On one face of the SCP-2 sterol transfer family protein from Candidatus Hydrogenedentes, helices, a bit of strand and adjoining loops form a largely hydrophobic patch. Phenylalanine, leucine and methionine side chains lie there beside a polar glutamine, and this is the surface that an 80-residue helical minibinder covers.

Target sequence: MSEVKAFFDGLAGRVNADKIAGMNAVFQFNLDDEVFVVAIADNAVQVSEGAVEKPSIQLTMTSADFLDLVSGKLNGQTAFLTGKLKVKGDMTLALKLQSVFNIGG

Starting binder: QSKEKKEFIRRLMKFLKGGEKSEEEIEDFVRELMREYMSEEVLVYLMSARSYVEDDPELARLFKRVFRTFLRLRDEAERQ

Backbone model:
């Protein structure tokens, strides 16, 4: 099991219900040859593997850079500025990565 | 909102396309944006604007200076 898969397998247990209240969004993470989708709806978090047709926001980076991001070694806005992180979709949802997932922070 | 984002991007593109800028001019522009928009809005709107400049190397370089200046000024303001 890859380190990125281990991160996503545990993600639903780490998300606080108060932080997702009223949220309806689909986050897609494209990490090298792996794709993870985090769907938030009905005060619940569902994680799946494989791309979806219309995610609300997509984040693309290498798996190594993603691990640096979630460990705090890489700043999210610096990663965006330098091209290590590509973001497509609803940019307001990018602000939720830190508050909801504690990513980039 | 969408109208506010479009106006922000229009102002940014006008600034970027107006020729070379000094660091002082960039700071003045960013401070003006920070007076008119919430810090989080500036971040989101700058992120949204990157696709408008990424294919033009000169605009992309100036955009990065603007974005970097915003991050610096935001961090300075948050420490107060």

Every complex described here is a computed model, so each binding outcome is a prediction rather than a measurement.

At the start, the binder's third helix sets Leu43, Val44, Met47 and Arg50 against target Gln77, Phe80, Met91, Thr92 and Leu95. Its fourth helix brings Lys64, Phe67 and Arg68 to target Leu81, and Leu71 and Arg74 to target Gln77. Each mutant is made from, and compared with, the best design so far, called the reference.

What does changing leucine 71 to serine do? The mutant is predicted to bind worse. Leu71 rests against target Gln77, whereas serine forms a hydrogen bond with it. Binder Phe67 also picks up Gln77, while Leu43 loses it. The new bond probably fails to repay the lost packing, since water can satisfy both polar groups anyway. Leucine stays.

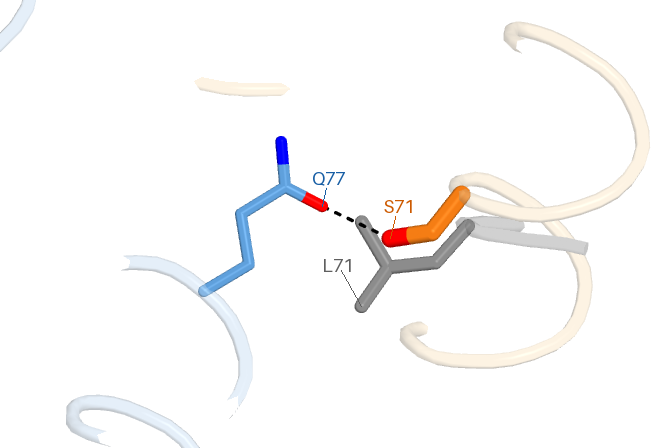
Leucine 71 to serine, with the old side chain in gray, the new one in orange and target Gln77 in blue. Only one of the repeated predictions is pictured each time, with dashes for its possible hydrogen bonds; some don't hold up in repeat predictions, and the text doesn't count them.

How about phenylalanine 63 to tryptophan? This mutant is predicted to bind better and becomes the reference. Phe63, on the fourth helix, has no consistent contact with the target, but the larger tryptophan reaches target Phe80 and Leu81. Binder Arg50 also gains a hydrogen bond to the Leu81 backbone. The broader ring likely helps by shielding more hydrophobic surface from water.

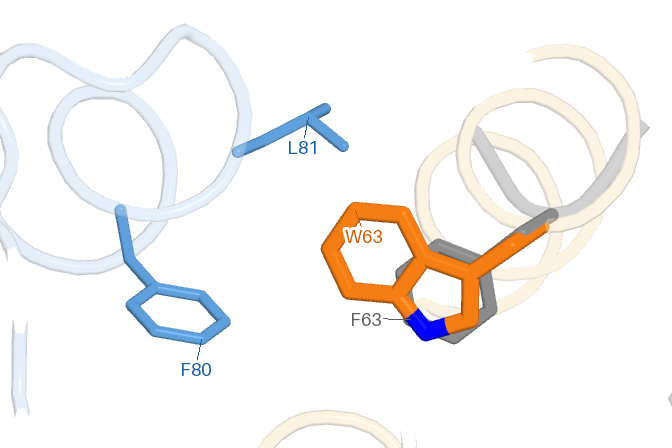
Phenylalanine 63 to tryptophan, beside target Phe80 and Leu81.

What comes of pairing glutamate 40 to aspartate with serine 48 to tyrosine? Better binding is predicted, and both third-helix edits are carried forward. Asp40 lies against target Leu95, as glutamate did. Ser48 only grazes target Met91, while tyrosine packs against it and hydrogen-bonds to its backbone. Binder Met47 also gains target Val87. The contacts make tyrosine the likelier contributor, though neither edit is tested alone.

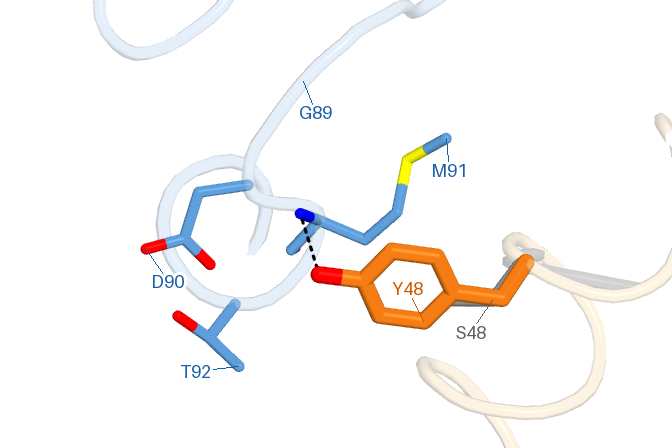
Serine 48 to tyrosine, with target Gly89, Asp90, Met91 and Thr92.

Does leucine 71 to methionine make a difference? The mutant is predicted to bind about as well as the reference, which keeps its leucine. Both side chains lean on target Gln77. Taken with the serine result, this suggests that the position needs some nonpolar bulk but is flexible about its shape.

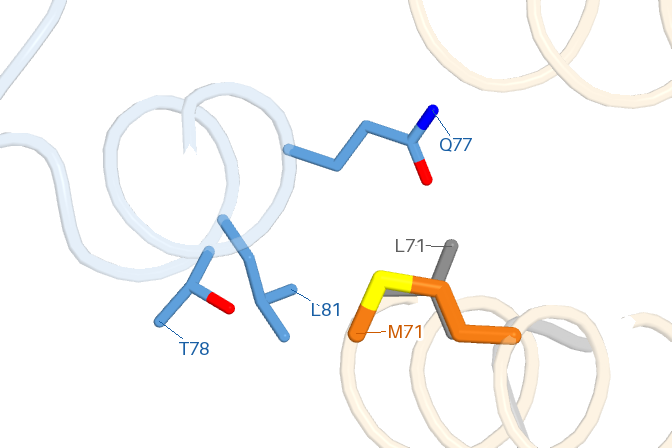
Leucine 71 to methionine, near target Gln77, Thr78 and Leu81.

What about aspartate 40 to tryptophan? Predicted binding is essentially unchanged, so Asp40 remains. Tryptophan touches target Leu95, just as aspartate does, and finds no additional partner. That a small acid and a large aromatic fare alike suggests a permissive spot at the edge of the interface.

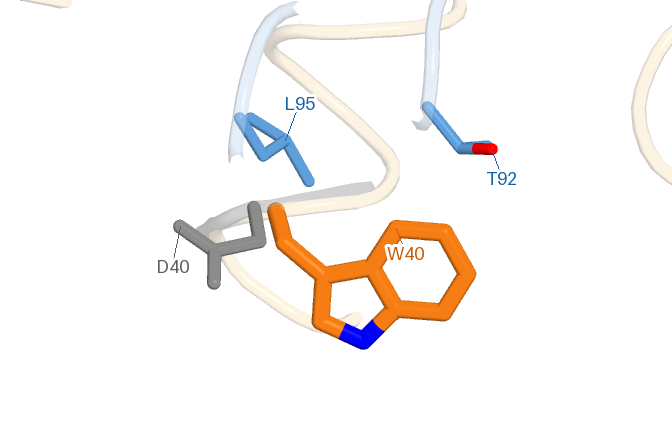
Aspartate 40 to tryptophan, with target Thr92 and Leu95.

How does valine 44 to tyrosine fare? It is predicted to bind far worse and is dropped. Tyrosine meets the same target residues as valine: Met91, Thr92 and Leu95. Around it, however, binder Asp40 loses target Leu95, Met47 loses target Val87, and Tyr48 loses its hydrogen bond to the Met91 backbone. The ring seems too large for the space that valine fills, disturbing the fit of its neighbors.

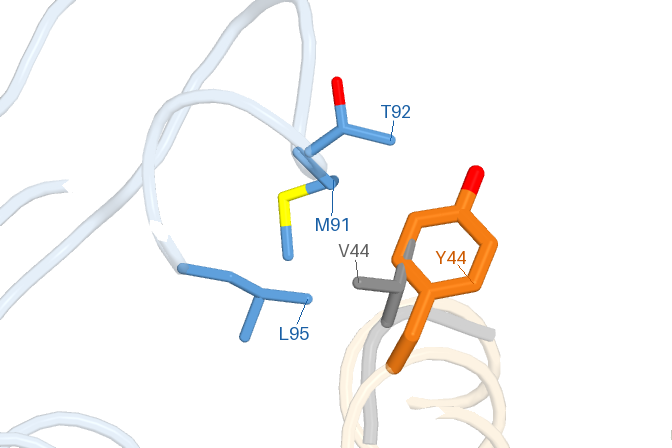
Valine 44 to tyrosine, among target Met91, Thr92 and Leu95.

What if aspartate 40 to tyrosine comes with methionine 47 to serine? The pair is predicted to bind far worse, and neither edit is kept. In the reference, Asp40 touches target Leu95, and Met47 nestles among target Phe80, Val87, Met91 and Ala94. The mutant cannot be placed reliably on the target, so its contacts are unknown. Because position 40 tolerates tryptophan, suspicion falls on the loss of the long, hydrophobic methionine, although that edit is not isolated.

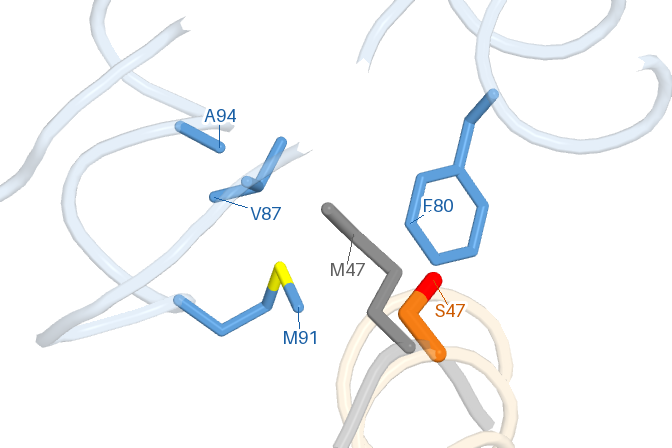
Methionine 47 to serine, with target Phe80, Val87, Met91 and Ala94.

Where does leucine 43 to serine lead? This mutant is predicted to bind far worse, leaving the reference as it is. Leu43 packs against target Gln77, while serine gives up that contact and touches target Leu95 instead. A short, polar side chain presumably covers this stretch of the target less well than leucine.

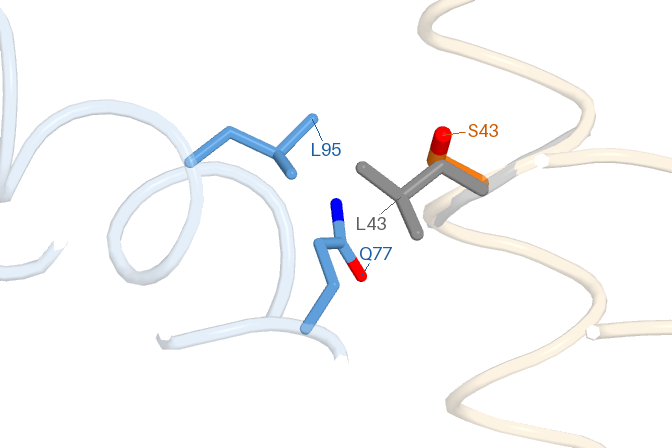
Leucine 43 to serine, with target Gln77 and Leu95.

What happens with arginine 50 to alanine plus serine 51 to glutamate? The prediction is about the same, and the edits are set aside. Arg50 lies against target Phe80 and hydrogen-bonds to the backbone of Phe80 and Leu81, whereas alanine merely brushes Phe80. Binder Trp63 also loses Leu81, and position 51 has no lasting contact either way. Arginine's hydrogen bonds may be worth less than they appear, unless the glutamate somehow compensates.

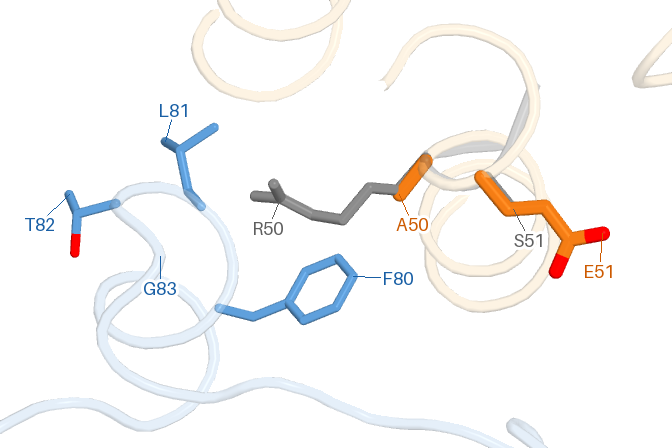
Arginine 50 to alanine and serine 51 to glutamate, near target Phe80, Leu81, Thr82 and Gly83.

How does lysine 5 to arginine turn out? The mutant is predicted to bind better and takes over as the reference. Position 5 is on the first helix, where neither of these positively charged side chains steadily touches the target. The contacts do not explain the gain.

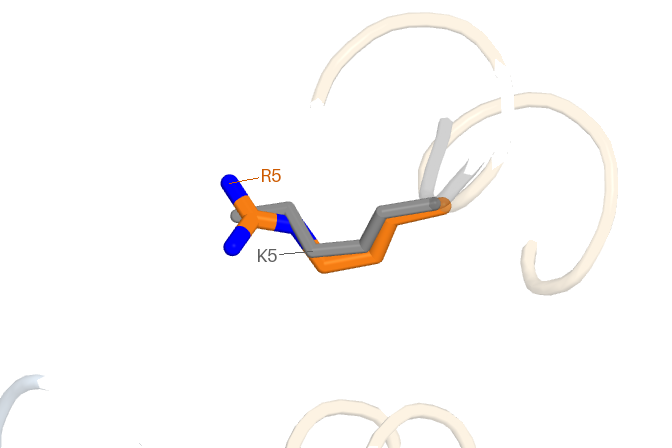
Lysine 5 to arginine, with no target residue close enough to draw.

What about leucine 12 to valine, serine 22 to threonine and serine 39 to phenylalanine together? The trio is predicted to bind better, and all three edits join the reference. They sit on the first helix, a loop and the third helix, respectively, and none engages the target consistently before or after. Again the contacts offer no explanation, and no single edit can take the credit.

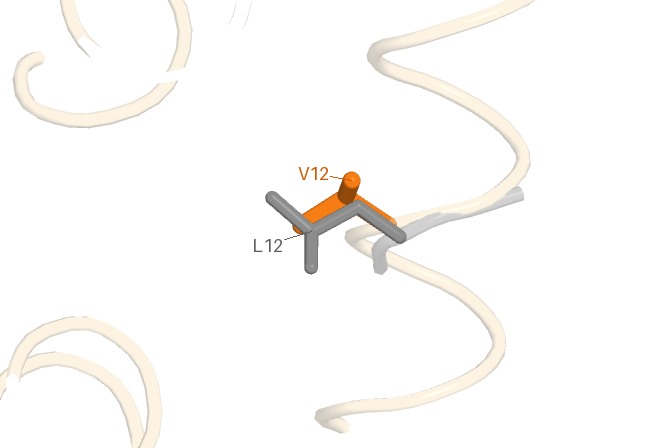
Leucine 12 to valine, with no target residue near enough to show.

What follows from glutamate 41 to threonine with arginine 50 to histidine? Far worse binding is predicted, so both are discarded. Position 41 has no steady target contact in either form, but the binder shifts. His50 lies on target Met91, where Arg50 had held Phe80. Binder Met47 gains target Thr92 and Leu95, and Tyr48 gains Thr92, while binder Asp40, Leu43 and Val44 lose target Leu95, Gln77 and Met91, respectively. The shifted arrangement appears to be a poorer fit, and either edit or their combination could cause it.

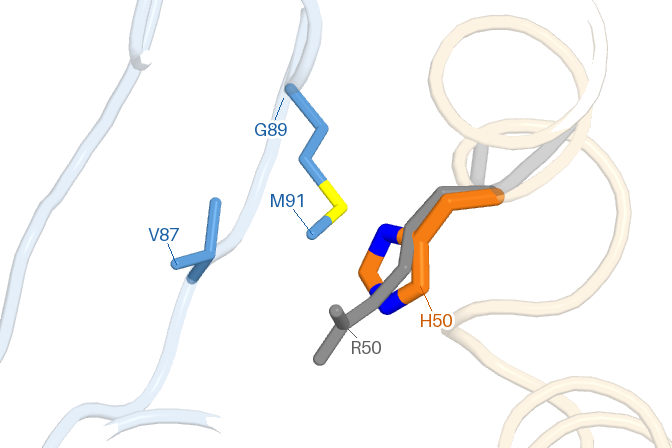
Arginine 50 to histidine, with the old binder laid onto the new pose near target Val87, Gly89 and Met91.

What is the effect of phenylalanine 67 to arginine? The mutant is predicted to bind far worse, and phenylalanine stays. Phe67 presses against target Phe80 and Leu81, but with arginine there the model finds no dependable placement for the binder. A charged group is costly to bury against nonpolar side chains, which, along with the loss of the ring, plausibly accounts for the result.

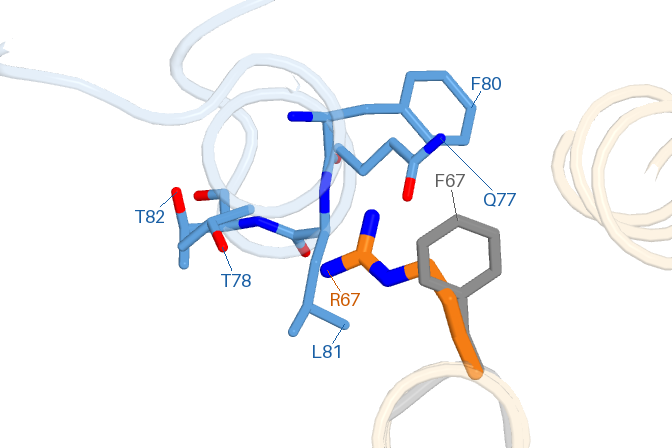
Phenylalanine 67 to arginine, with the mutant laid onto the earlier design's pose beside target Gln77, Thr78, Phe80, Leu81 and Thr82.

How do glutamate 23 to glutamine, arginine 50 to histidine and serine 51 to aspartate work together? They are predicted to leave binding about level and are not adopted. Position 23, on the second helix, stays out of the interface. His50 keeps arginine's packing against target Phe80 without the backbone hydrogen bond, and Asp51 forms a salt bridge with target Lys88 where serine had no partner. These changes may offset each other, or each may matter little. Evidently histidine at position 50 can be tolerated in some company.

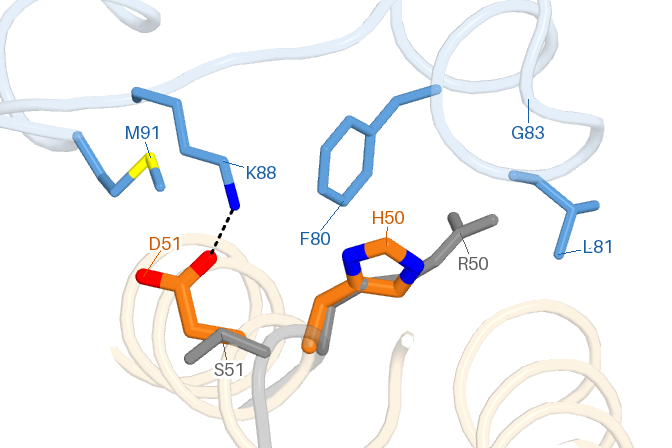
Arginine 50 to histidine and serine 51 to aspartate, with target Phe80, Leu81, Gly83, Lys88 and Met91.

Does leucine 62 to alanine change anything? The mutant is predicted to bind much like the reference, so Leu62 is retained. Neither residue at this fourth-helix position makes regular contact with the target. Neighboring Trp63 regains target Leu81, apparently too small a change to matter.

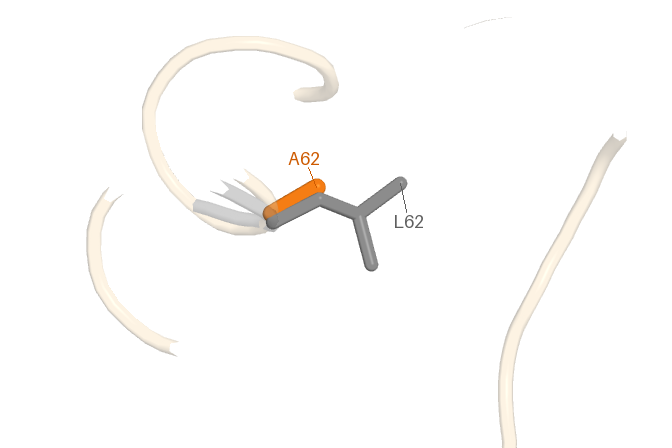
Leucine 62 to alanine, with no target residue within drawing distance.

What does leucine 43 to asparagine bring? It is predicted to bind worse and is not kept. Like serine, asparagine trades target Gln77 for Leu95. Binder Tyr48 gains a hydrogen bond to the backbone of target Gly89, but Val44 loses target Thr92, Met47 loses target Val87, and Arg74 loses its hydrogen bond to Gln77. Both polar replacements fall short, which points to a preference for a hydrophobic side chain here.

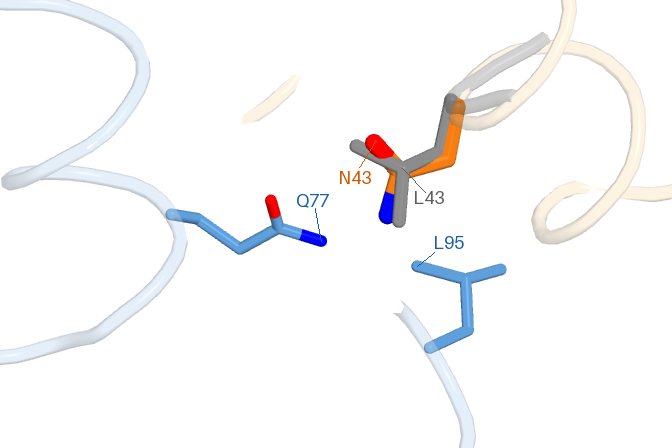
Leucine 43 to asparagine, with target Gln77 and Leu95.

How about combining arginine 50 to lysine, lysine 64 to serine and phenylalanine 67 to threonine? This mutant is predicted to bind far worse, and the reference stands. Lys50 preserves arginine's contacts with target Phe80. Ser64 scarcely reaches target Leu81, where lysine had packed, and Thr67 keeps Leu81 but loses Phe80. Elsewhere, binder Trp63 and Leu71 pick up Leu81 and Tyr48 hydrogen-bonds to the target's Gly89 backbone, while binder Leu43 and Arg68 lose target Gln77 and Leu81, respectively. Losing the Phe67 ring is a plausible cause, consistent with the arginine result there, but the other edits may contribute.

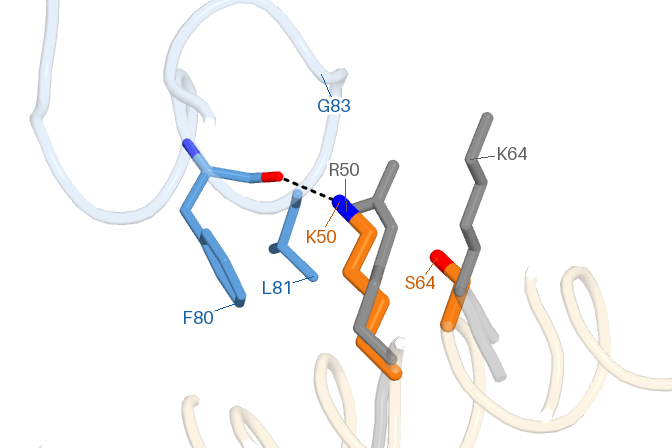
Arginine 50 to lysine and lysine 64 to serine, near target Phe80, Leu81 and Gly83.

The best design overall is predicted to bind far better than the start. It carries lysine 5 to arginine, leucine 12 to valine, serine 22 to threonine, serine 39 to phenylalanine, glutamate 40 to aspartate, serine 48 to tyrosine and phenylalanine 63 to tryptophan, and its interface is modeled with confidence.

Final binder: QSKERKEFIRRVMKFLKGGEKTEEEIEDFVRELMREYMFDEVLVYLMYARSYVEDDPELARLWKRVFRTFLRLRDEAERQ

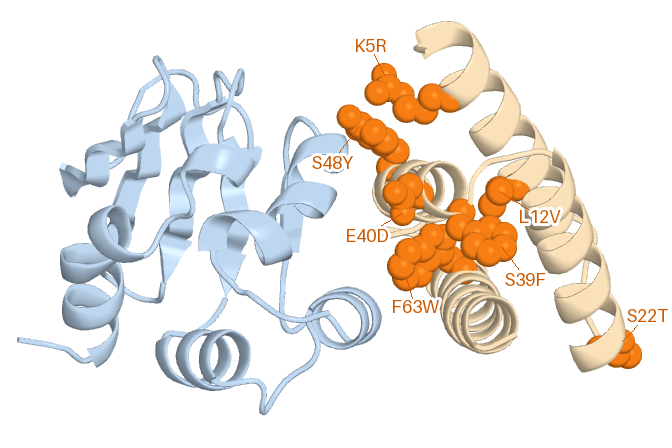
The whole final complex, with the target in pale blue, the binder in pale orange and side chains that differ from the start as orange spheres.

For this target, the predictions favor well-fitted hydrophobic packing from the binder's third and fourth helices. That means aromatic Trp63 and Phe67 over the target's Phe80 and Leu81 patch, a long nonpolar Met47 among target Phe80, Val87, Met91 and Ala94, and a compact Val44 against target Met91, Thr92 and Leu95. Binder Tyr48 probably helps by offering Met91 both a ring and a backbone hydrogen bond. Even beside the target's polar Gln77, the predictions prefer leucine at binder position 43 and leucine or methionine at 71.

Binder position 40 looks permissive, position 50 accepts replacements in some combinations, and edits outside the interface can improve predicted binding for reasons the contacts leave open. The changes to avoid, on these predictions, are a bulky ring at 44, small polar residues at 43, 71 and probably 47, and a charged or polar substitute for the ring at 67.